A helix whose exposed face carries mostly small and medium nonpolar side chains poses a particular problem: a binder must cover that greasy surface while accommodating the polar groups in and around it. The site on this target, a DNA-binding OmpR family response regulator from Granulicella aggregans, had a threonine in the middle of such a face, charged residues at its margins and a second helix alongside. Every structure and binding outcome described here was predicted by computation, not measured.

Target sequence: MKRRILLVDDEVAVLLTLKAVLEISGFDVDTAASAREGKAKLRKFEYSMVITDMRMESEDAGVDVVKAARAAAYNPAIALLTAFPTDEDGWQYTGADKMLVKPMQTRILLQQIEKLLETHEAKKAKATGVVAVPVKAVRKSAPKKAASKRVGTTKPSPRK

Starting minibinder, 81 residues in three helices: SLKEEFEEIFKDFFKKLKKLAEEKKPLKEYEKVMEDAKKDFRKVLKNKKFSDKKERAKKYYLMQLFDDFFEELKEIIKENQ

Predicted starting complex, target first:
Amino acid sequence: MKRRILLVDDEVAVLLTLKAVLEISGFDVDTAASAREGKAKLRKFEYSMVITDMRMESEDAGVDVVKAARAAAYNPAIALLTAFPTDEDGWQYTGADKMLVKPMQTRILLQQIEKLLETHEAKKAKATGVVAVPVKAVRKSAPKKAASKRVGTTKPSPRK
Amino acid sequence: SLKEEFEEIFKDFFKKLKKLAEEKKPLKEYEKVMEDAKKDFRKVLKNKKFSDKKERAKKYYLMQLFDDFFEELKEIIKENQ
């Protein structure tokens, strides 16, 4: 089953262009043109990720979408889509996992989406207790030695 | 509506792209399909009445958005060839 993404943005051109790129890249994509429609779809379907604009029918309509997505038992990854990112804006307090900037080169956007999905899936596995996911990573014998103890690559940092 | 016209163009466009991928066509065939879709979007935007200053600015923004989209999509297809 393909990973399913919900896009929420009141700008149809943004919805359709991003949907198109994501679908050719192998995702199933649903769209919503408002926070109200987005919340209805979150209750009706299960999504691996929700990407929502902040400003739609109100200046903070995206907060409502984030709240609804965070309340969903299936625990989707949550990203905010913004035209004007700042380091100190309030997006971290919304409960979203990441901020994505528009317009952005589509290839870079796809890389960020894939990375967020991978990071979020790893966090979900870790949250189910002492699952073998960290053991599985260790058995790959990979970069744990790289750099080793204090390597800065150990963080799925939003700073990145 | 504008939304419905865009949705119609996108549906047709991706149906054609999917067929090209199944037939393993070269990039040149994709470029032809993309250029045709781009013309369709421009025609829709040109035929719409954008009567106030805000709407005219939106028309320009949408034209740029679609142009950038098709250039980026071409790069993705090249990378997947």
């Amino acid at each position: 089953m393909k990973r399913r993404i919900l896009l929420v943005d009141d700008e149809v051109a943004v919805l359709l262009t991003l949907k198109a790129v994501l679908e050719i890249s192998g995702f199933d994509v649903d769209t919503a043109a408002s926070a109200r429609e987005g919340k209805a779809k979150l209750r009706k379907f299960e999504y691996s990720m929700v990407i929502t604009d902040m400003r739609m029918e109100s200046e903070d309509a995206g907060v409502d979408v984030v709240k609804a997505a965070r309340a969903a038992a299936y625990n989707p990854a949550i990203a905010l889509l913004t035209a004007f990112p700042t380091d100190e804006d309030g997006w971290q307090y919304t409960g979203a996992d990441k901020m994505l900037v528009k317009p952005m080169q589509t290839r870079i956007l796809l890389q960020q989406i894939e990375k967020l999905l991978e990071t979020h899936e790893a966090k979900k596995a870790k949250a189910t207790g002492v699952v073998a996911v960290p053991v599985k990573a260790v058995r790959k014998s990979a970069p744990k030695k790289a750099a080793s103890k204090r390597v800065g690559t150990t963080k799925p940092s939003p700073r990145k | 509506s504008l939304k419905e016209e865009f949705e119609e163009i996108f549906k047709d466009f991706f149906k054609k792209l999917k067929k090209l991928a199944e037939e393993k066509k070269p990039l040149k065939e994709y470029e032809k399909v993309m250029e045709d879709a781009k013309k369709d979007f421009r025609k829709v935007l040109k035929n719409k009445k954008f009567s106030d200053k805000k709407e005219r600015a939106k028309k320009y923004y949408l034209m740029q958005l679609f142009d950038d989209f098709f250039e980026e999509l071409k790069e993705i297809i090249k990378e997947n060839q």

The first variant, F6I/E7D, altered binder helix 1, where Phe6 rested on target Val12 and Glu7 grazed target Leu16. It was a poorer predicted binder than the start, which remained the parent sequence. No reliable binding mode emerged, so a loss of reach by the shorter side chains was only a possible explanation.

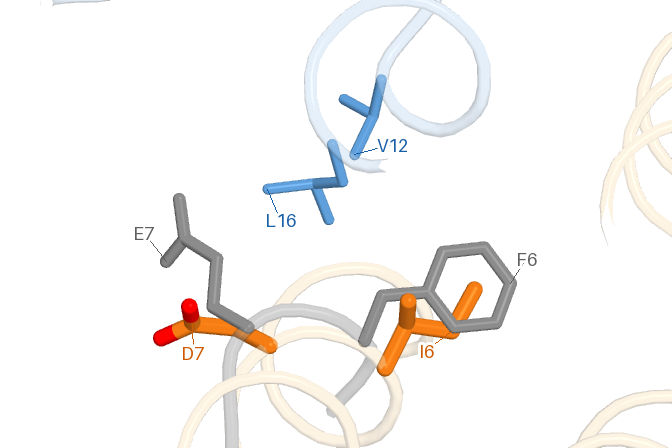
F6I/E7D laid onto the parent's pose near target Val12 and Leu16, with old side chains gray, new ones orange and target residues blue. These views use one predicted model apiece and draw its polar contacts as dashes; the text follows the consensus of the predictions, so the two can differ.

E7K/K58I reversed the charge of binder Glu7, beside target Leu16, and replaced binder Lys58, which formed a salt bridge with target Glu11. Predicted affinity decreased, and the complex could not be modelled with confidence. Isoleucine cannot pair with a carboxylate, though either swap may have been responsible.

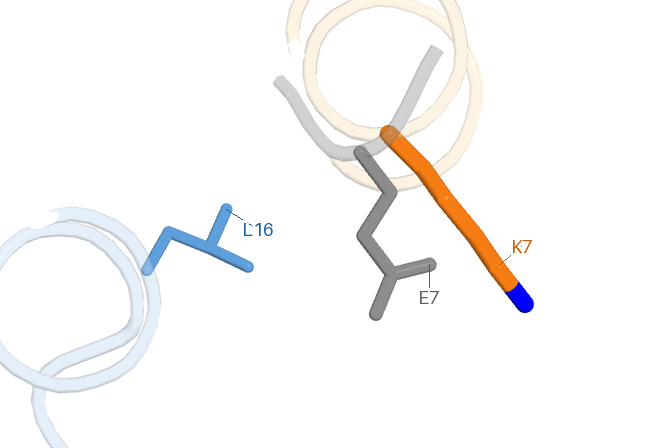
E7K laid onto the parent's pose beside target Leu16.

In K3L/F69Y, the outgoing binder residues were Lys3, which touched target Val12, and Phe69, which covered target Thr17, Ala20 and Val21. The result was a poorer predicted binder with an uncertain placement. Burying a hydroxyl without a partner is costly, which may have counted against tyrosine.

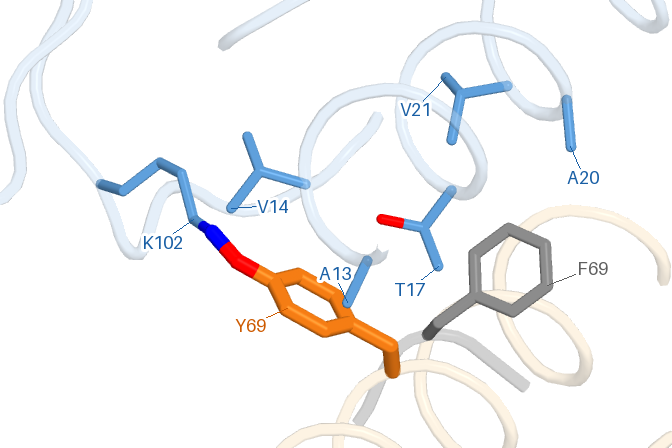
F69Y among target Ala13, Val14, Thr17, Ala20 and Val21.

F10W/F69Y paired the same tyrosine with a larger ring in place of binder Phe10, which lay against target Leu16 and Thr17. Again predicted affinity decreased. Crowding around Thr17 was plausible, but there was no dependable structure to show it.

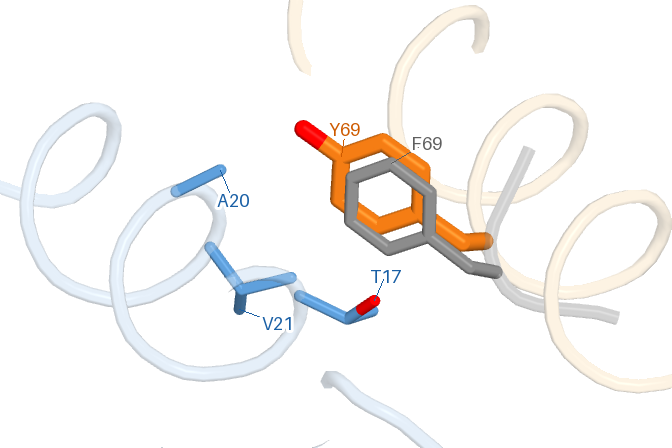
F69Y with target Thr17, Ala20 and Val21.

K3R/E22K exchanged binder Lys3, on target Val12, and binder Glu22, which had no lasting target contact. Predicted affinity was essentially unchanged, and the parent sequence stayed. Arg3 still met Val12, presumably because one long, positive side chain could substitute for another.

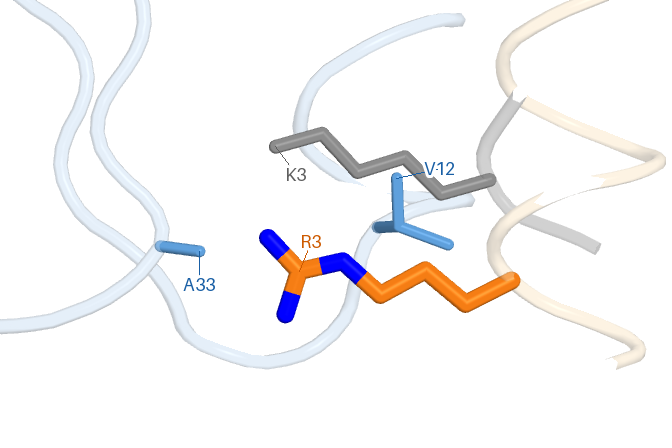
K3R with target Val12 and Ala33.

F14W/F69Y enlarged binder Phe14, which sat on target Ala20, along with binder Phe69, over target Thr17, Ala20 and Val21. This variant was a poorer predicted binder and found no convincing position. Every variant containing Tyr69 had now lost ground, making it a suspect, although it was never tested alone.

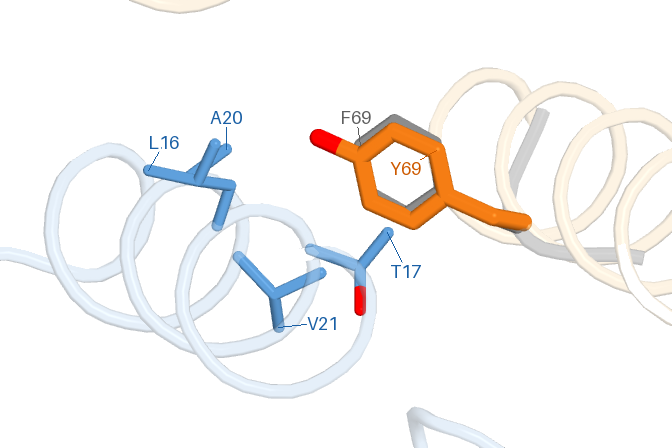
F69Y beside target Leu16, Thr17, Ala20 and Val21.

F10L/E72Q shrank binder Phe10, on target Leu16 and Thr17, and neutralized binder Glu72, which leaned on target Gln105 and Thr106. Predicted affinity decreased. Without a trustworthy model of the complex, the loss of aromatic surface could not be weighed against the loss of charge.

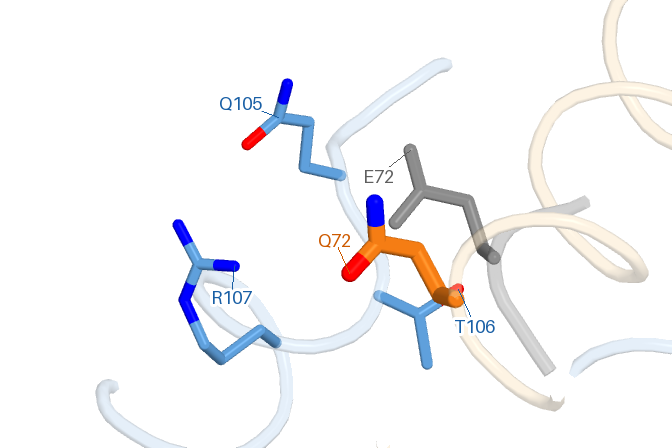
E72Q near target Gln105, Thr106 and Arg107.

K3D/L65H put an acid in place of binder Lys3, next to target Val12, and histidine in place of binder Leu65, which contacted target Ala13 and Val14. Predicted affinity increased greatly, and this variant became the parent sequence.

His65 kept leucine's contacts while hydrogen bonding to the target's Ala13 backbone and to Thr17, and Asp3 still touched Val12. Elsewhere, binder Tyr61 settled against target Glu11 with a hydrogen bond, and binder Glu72 formed one to target Thr106. Histidine probably suited this patch because its ring can cover nonpolar surface while its nitrogens satisfy polar groups. Its contribution, however, was not separated from that of Asp3.

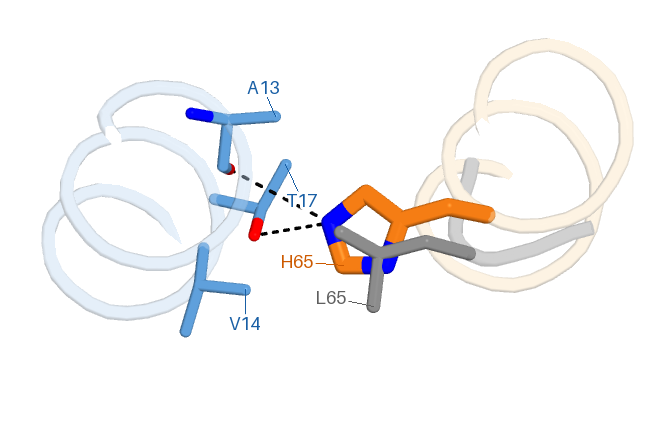
L65H with target Ala13, Val14 and Thr17.

F14L/E79D trimmed binder Phe14, now against target Lys19 and Ala20, and binder Glu79, which lay along target Arg107 in a salt bridge. The variant was a better predicted binder, and both swaps were carried forward.

Leu14 met the same residues, and Asp79 kept the salt bridge without the packing. Binder Glu7 closed onto target Val12 and Leu16, while binder Tyr61 left target Glu11, binder Leu73 eased off target Val21, and binder Asp3 approached the like charge of Glu11. Smaller side chains may have let the helices seat more comfortably, but these mixed changes gave no clear explanation.

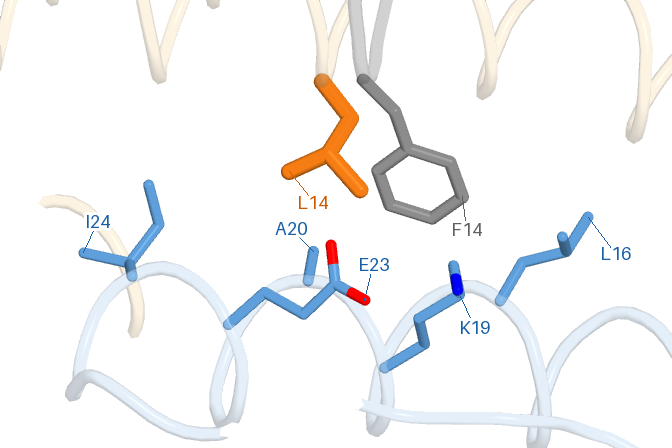
F14L amid target Leu16, Lys19, Ala20, Glu23 and Ile24.

L14F/L17I restored the ring at binder Leu14, on target Lys19 and Ala20, and changed the branching of binder Leu17, on target Ile24. Predicted affinity decreased, so neither swap was kept. Both new residues retained those partners and binder Tyr61 regained target Glu11, but binder Glu7 lost target Val12 and binder Phe10 lost target Ala20. This partial undoing of the previous rearrangement suggested that leucine fitted position 14 better, although Ile17 may have contributed.

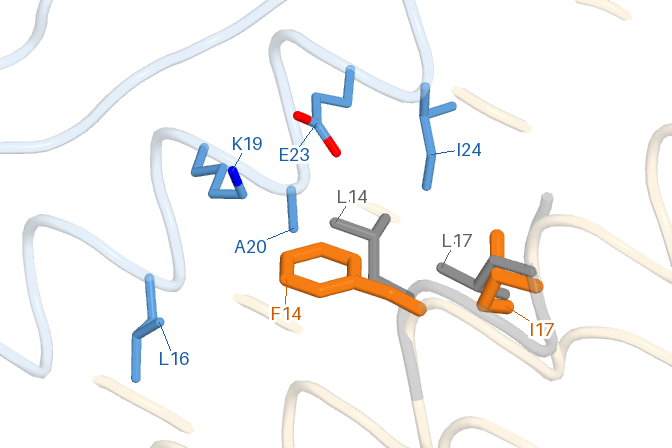
L14F/L17I facing target Lys19, Ala20 and Ile24.

E7T/A21L shortened binder Glu7, which spanned target Val12 and Leu16, and enlarged binder Ala21, which made no persistent target contact. A much poorer predicted binder resulted. Thr7 held only Val12, while Leu21 reached target Glu23 and Ile24. Binder Lys18 no longer lay against Glu23, nor binder Phe10 against target Ala20, so the added bulk may have disturbed a better existing fit.

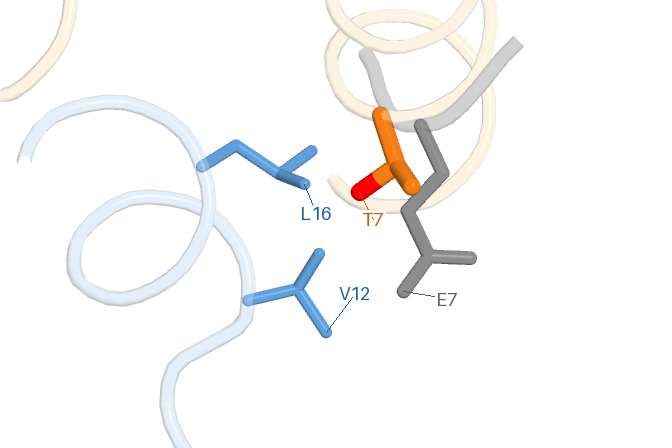
E7T near target Val12 and Leu16, with the old binder laid onto the new pose.

K32A/Y60K changed binder Lys32 in helix 2 and Tyr60 in helix 3, neither in regular contact with the target. Predicted affinity held about level, and the parent sequence was retained. The replacements also stayed clear of the target, which likely explained their small effect.

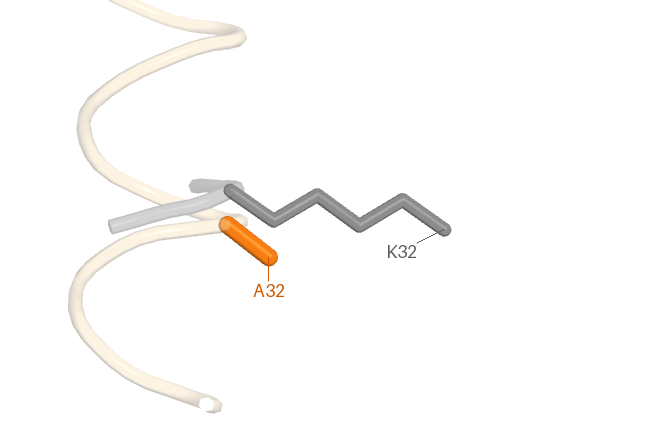
K32A, with no target residue close enough to be drawn.

E7T/E22A again removed binder Glu7 from target Val12 and Leu16, this time alongside a swap at binder Glu22, outside the interface. There was no appreciable change in predicted affinity, and the swaps were not adopted. Thr7 only brushed Val12 and Leu16, and Ala22 gained no partner. The contacts of Glu7 thus seemed dispensable, pointing to Leu21 as the likelier cause of the large loss with E7T/A21L.

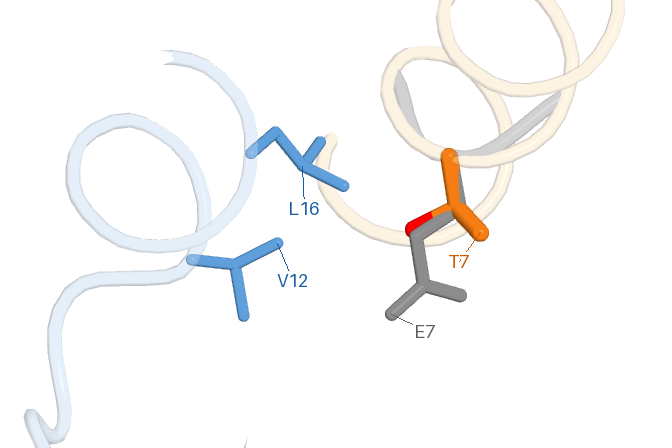
E7T beside target Val12 and Leu16, with the old binder superimposed on the new pose.

K58D/E75N replaced binder Lys58, the salt bridge partner of target Glu11, and binder Glu75, which skimmed target Arg107. Predicted affinity decreased sharply. Asn75 remained marginal, whereas Asp58 scarcely reached Glu11 and the bridge was gone. Turning an attraction into a repulsion was the probable cause, consistent with the earlier setback involving K58I, though neither variant isolated this position.

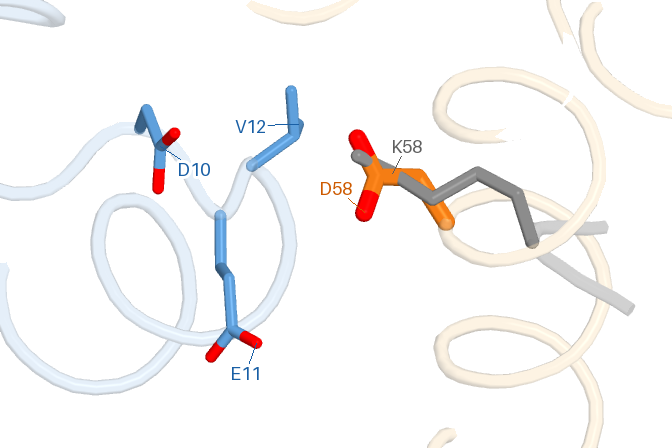
K58D near target Asp10, Glu11 and Val12, with the old binder laid onto the new pose.

F69S/L73Y took away the ring of binder Phe69, over target Thr17, Ala20 and Val21, and added one at binder Leu73, in light contact with target Val21 and Ile24. It was a far poorer predicted binder than the parent sequence. Ser69 touched only Thr17, yet Tyr73 spread over Thr17, Ala20, Val21 and Ile24 and hydrogen bonded to the Thr17 backbone. Binder Glu7 and Lys18 also lost packing against target Val12 and Glu23, respectively. Apparently, a ring reaching the same residues from one helical turn away could not replace Phe69.

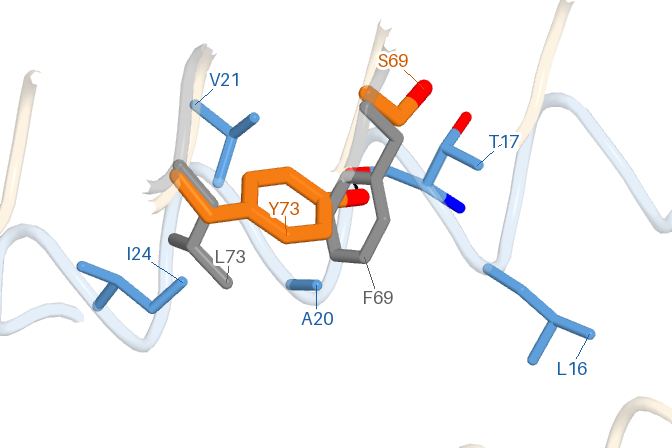
F69S/L73Y with target Thr17, Ala20, Val21 and Ile24, the old binder laid onto the new pose.

The best design overall carried K3D/F14L/L65H/E79D. It was a far better predicted binder than the start, with a confidently modelled interface.

Final sequence: SLDEEFEEIFKDFLKKLKKLAEEKKPLKEYEKVMEDAKKDFRKVLKNKKFSDKKERAKKYYLMQHFDDFFEELKEIIKDNQ

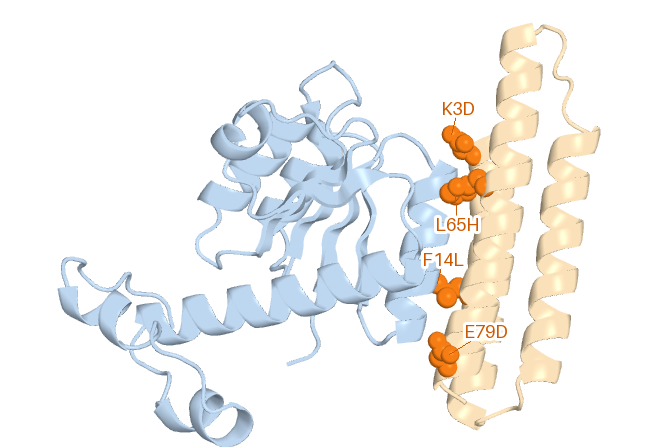
The whole final complex, with the target pale blue, the binder pale orange and the side chains of K3D/F14L/L65H/E79D as orange spheres.

The predictions favored a nonpolar core, supplied by binder helices 1 and 3, across the target face from Ala13 to Ile24. Phenylalanines at binder positions 10, 66 and 69 covered its center, with aliphatic Leu14, Leu17 and Ile76 beside them. At position 65, the favored design had a histidine able both to pack and to hydrogen bond with target Thr17 and the Ala13 backbone, introduced together with Asp3. Around the rim, binder Lys58 paired with target Glu11, binder Lys18 with target Glu23 and binder Asp79 with target Arg107, while binder Glu72 hydrogen bonded to target Thr106.

Although paired swaps left individual blame uncertain, the predictions argued against losing the positive charge at binder position 58, replacing Phe10 or Phe69, or adding bulk at positions 14 and 21. They favored side chains sized to the surface, a polar partner for its central threonine and complementary charges at its edges.